Researcher: The target is a bacterial YcgN family cysteine cluster protein, with this sequence: MSTPDRFWETQLLSSLTRSQWEALCDGCGRCCLYKFQDADTGEIIYTRVACKALDLDTCRCLCYDRRTELHPDCIRLDPKDTKSLAWLPLDCAYRCLHERRPLPEWHPLITGTSASVHTAGKSIRDSAVSVSSVPVDALETVIASFLYTILPTSEQDS

The starting minibinder is: PHIYTRKEIDETMKKMEKWFEENKDSKLGKRLRKLYEIAKKRYEEKGVLDAIILILAVFEERFQ

The predicted pose of the binder on its target:
């Protein structure tokens, strides 16, 4: 019986099969967050606002196979375009592989379960709000909640 | 996912402020404007991004 293939330790990102590429994703959902880029420094700051196509429970894009056709402003990860990988979170598996760093200990390929990204607090599941999931009549409540939860050093309760 | 720059935030804020004037008599316009002014103040004074980007993204998705 052969040892399980640990392709993320031996293969370049550009050499992955489609199946390996899809297995590499940890399911965190962070790449689908709206971001701010400082024009002077180039620094990228992630928000908790999620793209309308992201399912907040599964942390997967609802139209993944056609995402750039349906959402032209969606950033497509291309193994041949390494500049697009630098904006990913430091512990995103695609960035880890590109930079030849080990996968995080909580990664599903390491732990054997897709739940580990969520229990490690690395996914957007409990922290993000989708553009499409906010009813117009609840915008006030949701935005007020955002203002409360993102106040730095605040000791306010829920 | 969308990446905002300060220029794009400012441009979208101008569009949204024009929309508020055009909808100044509607209940939705009045309520949304109150939230917008709070988010705008926090963005301008403390650099808080989440609330202003949520409002701008909802505006672009649902009202443009």
């Amino acid at each position: 019986m052969s040892t399980p293939d640990r392709f993320w330790e031996t293969q370049l990102l550009s050499s992955l099969t489609r199946s390996q590429w899809e297995a590499l994703c940890d399911g965190c959902g962070r790449c689908c967050l709206y971001k701010f880029q400082d024009a002077d420094t180039g620094e990228i700051i992630y928000t908790r606002v999620a793209c309308k196509a992201l399912d907040l429970d599964t942390c997967r894009c609802l139209c993944y196979d056609r995402r750039t056709e349906l959402h032209p402003d969606c950033i497509r990860l291309d193994p041949k375009d390494t500049k697009s990988l630098a904006w990913l979170p430091l512990d995103c598996a695609y960035r880890c592989l590109h930079e030849r760093r080990p996968l995080p200990e909580w990664h599903p390929l390491i732990t054997g379960t897709s739940a580990s990204v969520h229990t490690a607090g690395k996914s957007i599941r409990d922290s993000a709000v989708s553009v499409s999931s906010v009813p117009v009549d609840a915008l006030e409540t949701v935005i007020a909640s955002f203002l409360y939860t993102i106040l730095p050093t605040s000791e306010q309760d829920s | 996912p969308h990446i905002y720059t300060r220029k794009e935030i400012d441009e979208t804020m101008k569009k949204m402020e024009k929309w508020f004037e055009e909808n100044k008599d509607s209940k939705l316009g009045k309520r949304l404007r109150k939230l917008y002014e709070i988010a705008k103040k926090r963005y301008e004074e403390k650099g808080v991004l989440d609330a202003i980007i949520l409002i701008l993204a909802v505006f672009e998705e649902r009202f443009q």

Modeller: Every structure and outcome here is a computed prediction, and none comes from a binding measurement.

Researcher: What happens with phenylalanine in place of both Ile3, in the binder's opening loop, and Leu49, in its third helix?

Modeller: Predicted affinity holds steady, so neither mutation is kept. The ring at position 3 retains the target's Lys35, Gln37 and Ile75 and reaches Ile44 and Trp87. Phe49 lies against the target's Phe36 and Ile45, as leucine does. The extra reach brings the pair no net benefit.

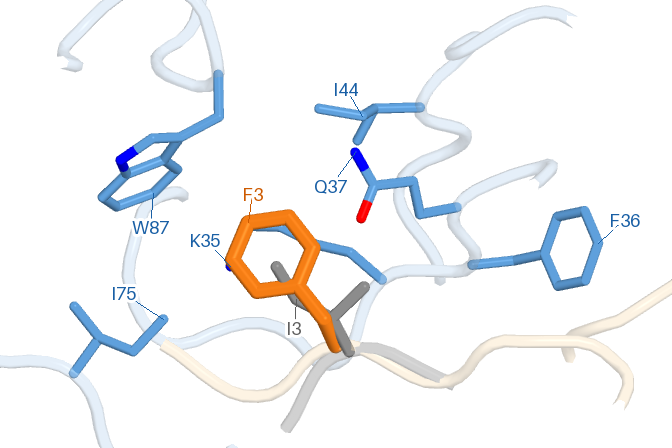
Phenylalanine in place of Ile3, with the old side chain gray, the new one orange, and target residues including Lys35, Ile44 and Trp87 blue. Only one of the repeated predictions is pictured each time, with dashes for its possible hydrogen bonds; the text follows the consensus of the predictions, so the two can differ.

Researcher: And serine in place of His2, in the same loop?

Modeller: It is expected to make little difference and is set aside. Serine gives up histidine's contact with the target's Tyr34 and its hydrogen bond to Asp73, but keeps the backbone hydrogen bond to Lys35. The histidine side chain seems dispensable.

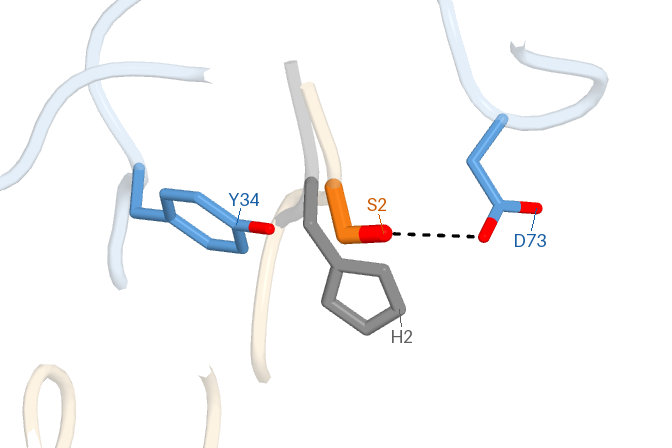
Serine in place of His2, with target Tyr34 and Asp73.

Researcher: What about alanine in place of Glu61, late in the third helix?

Modeller: Predicted affinity falls, and Glu61 stays. Glutamate forms a salt bridge with the target's Lys52 and rests against Val131. Alanine, short and uncharged, makes no lasting contact, and the missing charge pair is a likely cause.

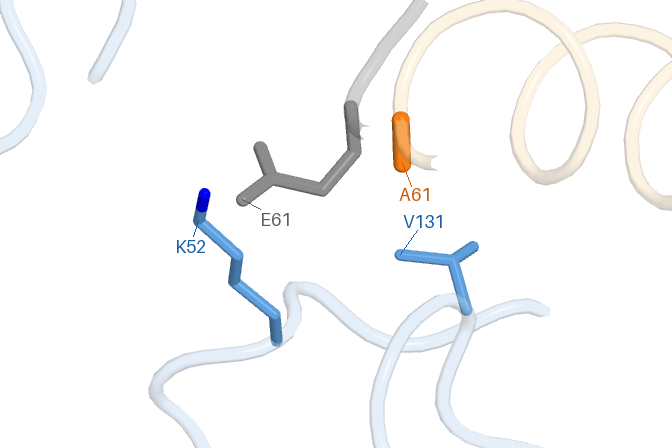
Alanine in place of Glu61, with target Lys52 and Val131.

Researcher: How does valine in place of Ala51, in that helix, fare?

Modeller: Predicted affinity is about the same, so alanine remains. Either side chain touches the target's Leu147. There appears to be room for a little more bulk, but it finds no new partner.

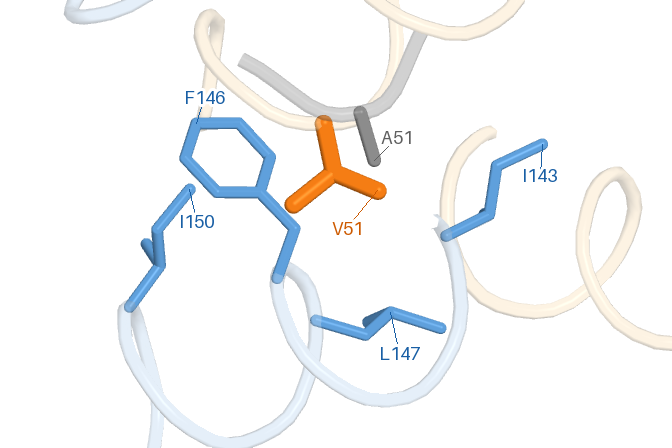
Valine in place of Ala51, with target Ile143, Phe146 and Leu147.

Researcher: Suppose the third helix has threonine in place of Ile55 and aspartate in place of Glu61?

Modeller: The pair is expected to be neutral and is not adopted. Threonine only grazes the target's Ile143, which isoleucine sits against. Aspartate, though shorter than glutamate, preserves the salt bridge to the target's Lys52 and the contact with Val131. That suggests charge matters more than length at position 61.

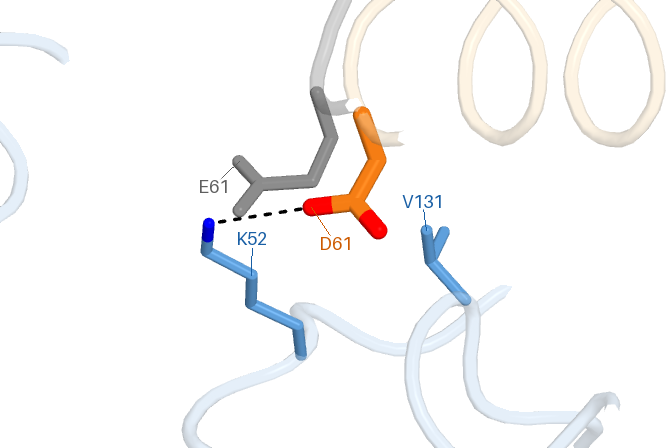
Aspartate in place of Glu61, with target Lys52 and Val131.

Researcher: What does lysine in place of Asp50, early in the third helix, do?

Modeller: Predicted affinity falls sharply, and the mutation is dropped. Aspartate forms a salt bridge with the target's Arg48, hydrogen-bonds to its backbone, and touches Thr47, Phe146 and Ile150. With lysine, the binder cannot be placed reliably, so its contacts are unknown. Repulsion between lysine and that arginine is a plausible reason.

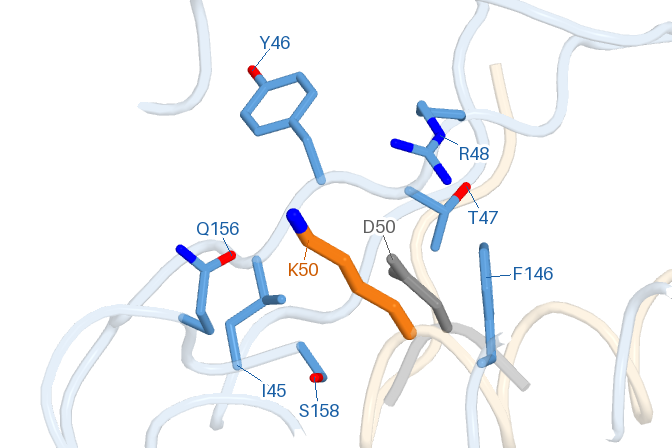
Lysine in place of Asp50, with target Thr47, Arg48 and Phe146.

Researcher: And tyrosine in place of Pro1, the binder's first residue?

Modeller: That is expected to hurt, so proline stays. Proline nestles against the target's Cys31, Cys32, Cys74 and Ile75. Tyrosine loses Cys32 and Cys74, but gains Leu77 and a backbone hydrogen bond to Ile75. With both gains and losses, the contacts offer no clear explanation.

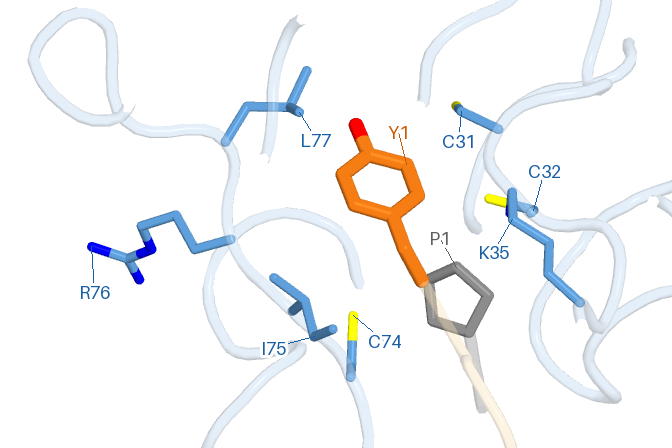
Tyrosine in place of Pro1, with target Cys31, Cys32, Cys74, Ile75 and Leu77.

Researcher: What about arginine in place of Glu61?

Modeller: Predicted affinity falls, and glutamate is retained. Arginine touches the target's Val131 and Ser132 and hydrogen-bonds to the Val131 backbone, but the salt bridge to Lys52 is gone. Together with alanine and aspartate, this points to a preference for negative charge here.

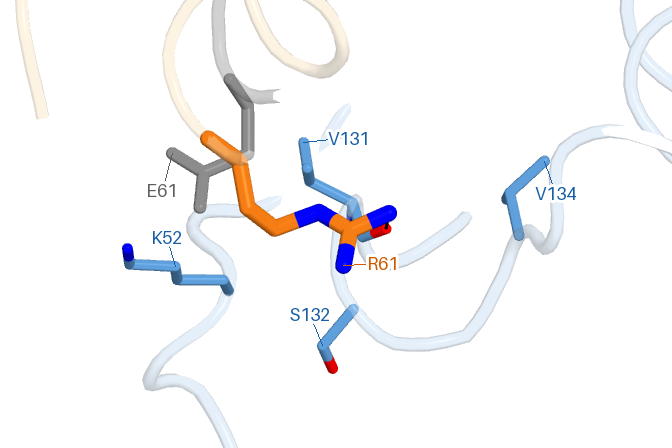
Arginine in place of Glu61, with target Lys52, Val131 and Ser132.

Researcher: How about lysine in place of Arg42, in the second helix?

Modeller: Predicted affinity rises, making this the best design so far. Arginine hydrogen-bonds to the backbone of the target's Leu147 and touches Leu151. Lysine keeps the positive charge and simply leans against Leu147. The contacts do not explain the gain, since a hydrogen bond is lost.

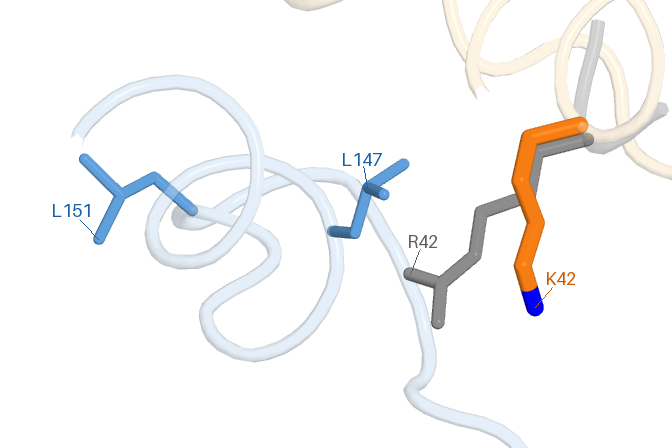
Lysine in place of Arg42, with target Leu147 and Leu151.

Researcher: With Lys42 carried forward, what does methionine in place of Leu49 do?

Modeller: It is expected to hurt and is discarded. Leucine touches both Phe36 and Ile45 of the target, whereas methionine reaches only Phe36. A flexible, unbranched chain may cover this hydrophobic patch less well.

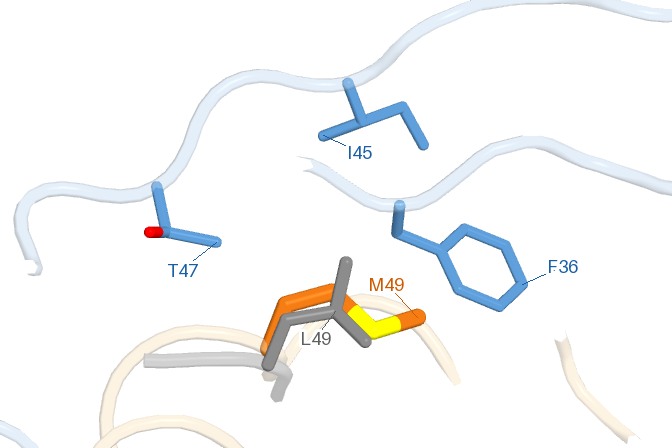
Methionine in place of Leu49, with target Phe36, Ile45 and Thr47.

Researcher: And leucine in place of Phe63, near the binder's end?

Modeller: Predicted affinity is essentially unchanged, so Phe63 stays. Phenylalanine only brushes the target's Val136, and leucine has no consistent partner. There seems to be little to lose here.

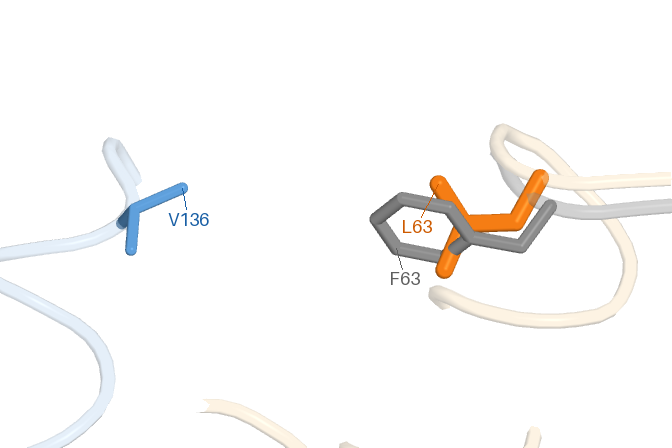
Leucine in place of Phe63, with target Val136.

Researcher: What happens with asparagine in place of Leu49?

Modeller: Predicted affinity falls, and leucine remains. Asparagine is close to leucine in size but polar, and it loses hold of the target's Phe36 and Ile45. The two variants that hurt here both lose Ile45, while phenylalanine keeps it, so spanning the whole patch probably matters.

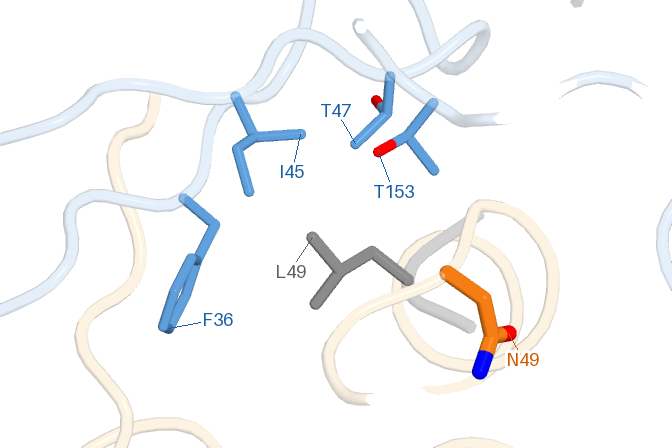
Asparagine in place of Leu49, with target Phe36, Ile45 and Thr47.

Researcher: What about phenylalanine in place of Leu54, midway along the third helix?

Modeller: This is expected to help, and it becomes the best design so far. In the Lys42 design, leucine touches the target's Val49, Leu139, Val142, Ile143 and Phe146. Phenylalanine keeps them all and extends to Val129 and Val134. The larger ring probably fills this hydrophobic pocket more completely.

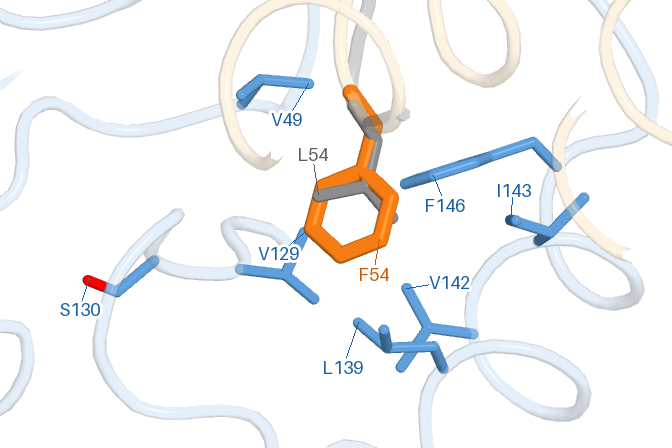
Phenylalanine in place of Leu54, with target Val49, Val129, Leu139, Val142, Ile143 and Phe146.

Researcher: Building on Lys42 and Phe54, how does histidine in place of Pro1 fare?

Modeller: Predicted affinity stays level, and proline is kept. In this design proline only skims the target's Asp73, and histidine only skims Tyr34. Neither appears to contribute much.

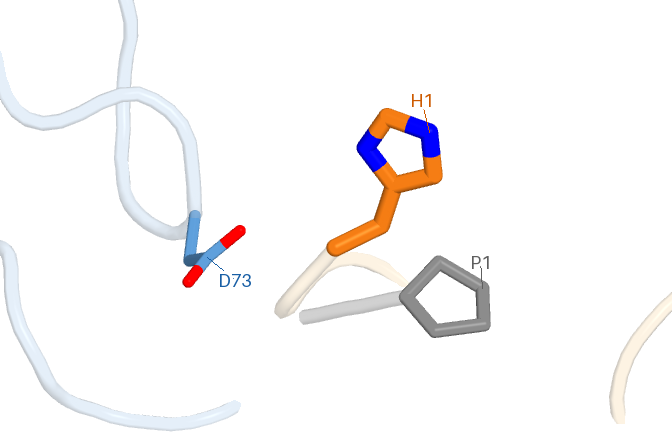
Histidine in place of Pro1, with target Asp73.

Researcher: And lysine in place of Arg31, in the second helix, with glutamate in place of Asp50?

Modeller: No real change is predicted, so neither is carried forward. Either residue at position 31 makes only glancing contact with the target's Val136 and Asp137. Glu50 keeps the salt bridge to the target's Arg48, and gains a hydrogen bond to its backbone and contact with Leu151. Set against lysine at position 50, this suggests that either acid will serve.

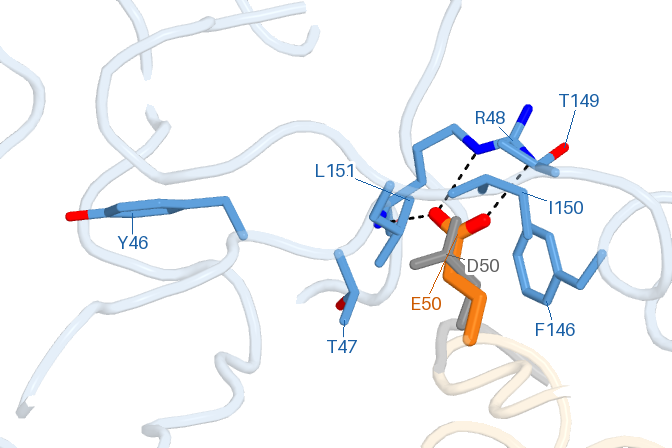
Glutamate in place of Asp50, with target Thr47, Arg48, Phe146 and Leu151.

Researcher: What about phenylalanine in place of Leu49 together with serine in place of Ala57, both in the third helix?

Modeller: Predicted affinity is much the same, and the pair is left out. Phe49 holds the target's Phe36 and Ile45, though it loses the contact leucine now has with Thr149. Ser57 keeps alanine's contact with the target's Tyr34 and adds Val131. Again, a ring that spans the patch seems acceptable at position 49.

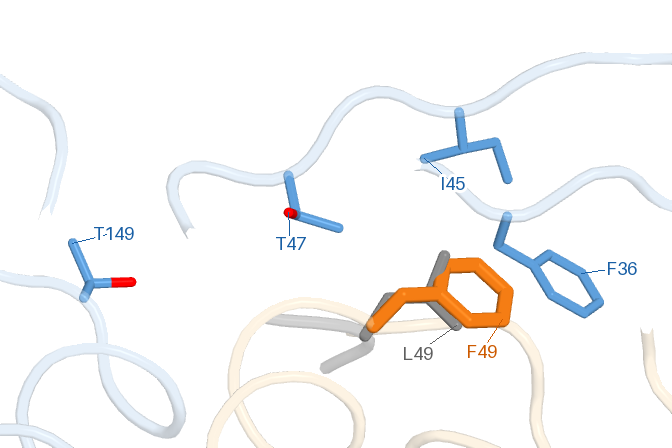
Phenylalanine in place of Leu49, with target Phe36, Ile45 and Thr149.

Researcher: How does the binder fare with proline in place of His2 and, in the second helix, tryptophan in place of Leu35?

Modeller: Predicted affinity rises, and both mutations are kept. Proline retains contact with the target's Asp73 but loses Tyr34, Cys51 and, lacking an amide hydrogen, the backbone hydrogen bond to Lys35. The binder's Leu35 touches the target's Leu139 and Glu140. Tryptophan gives up Leu139, hydrogen-bonds to Glu140 and spreads across Ile143, Ala144, Leu147 and Tyr148. Its broad ring and polar NH look well suited to that helix, but the gain cannot be assigned to either mutation alone.

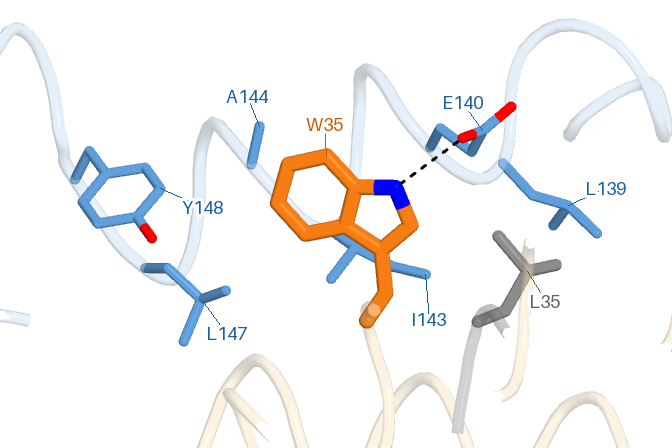
Tryptophan in place of Leu35, with target Glu140, Ile143, Ala144, Leu147 and Tyr148.

Researcher: Which design is best overall?

Modeller: The one carrying Pro2, Trp35, Lys42 and Phe54. Its interface is modelled with confidence, and its predicted affinity is far above that of the starting design. Its sequence is: PPIYTRKEIDETMKKMEKWFEENKDSKLGKRLRKWYEIAKKKYEEKGVLDAIIFILAVFEERFQ

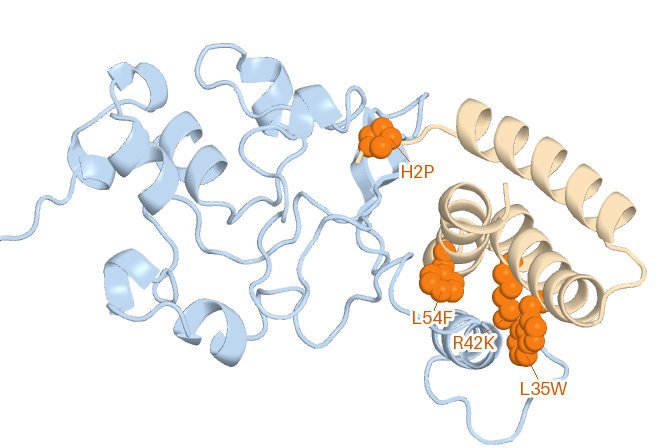
The final complex, with the target pale blue, the binder pale orange, and side chains that differ from the start as orange spheres.

Researcher: What does this target want from a binder?

Modeller: The predictions favor hydrophobic coverage supported by well-placed acids. Binder position 54 does better with phenylalanine than leucine in the pocket around the target's Val49, Val142 and Phe146. Position 49 suits leucine or phenylalanine, spanning the target's Phe36 and Ile45. Positions 50 and 61 call for negative charges, facing the target's Arg48 and Lys52 respectively.

Along the target's helix, lysine is favored over arginine at binder position 42, and tryptophan at 35 is favored in combination with Pro2. The binder's Tyr4 hydrogen-bonds through its backbone to the target's Lys35 and Gln37 in both the starting and final models, though no candidate tests its importance.

The predictions argue against lysine at binder position 50, alanine or arginine at 61, methionine or asparagine at 49, and tyrosine at 1.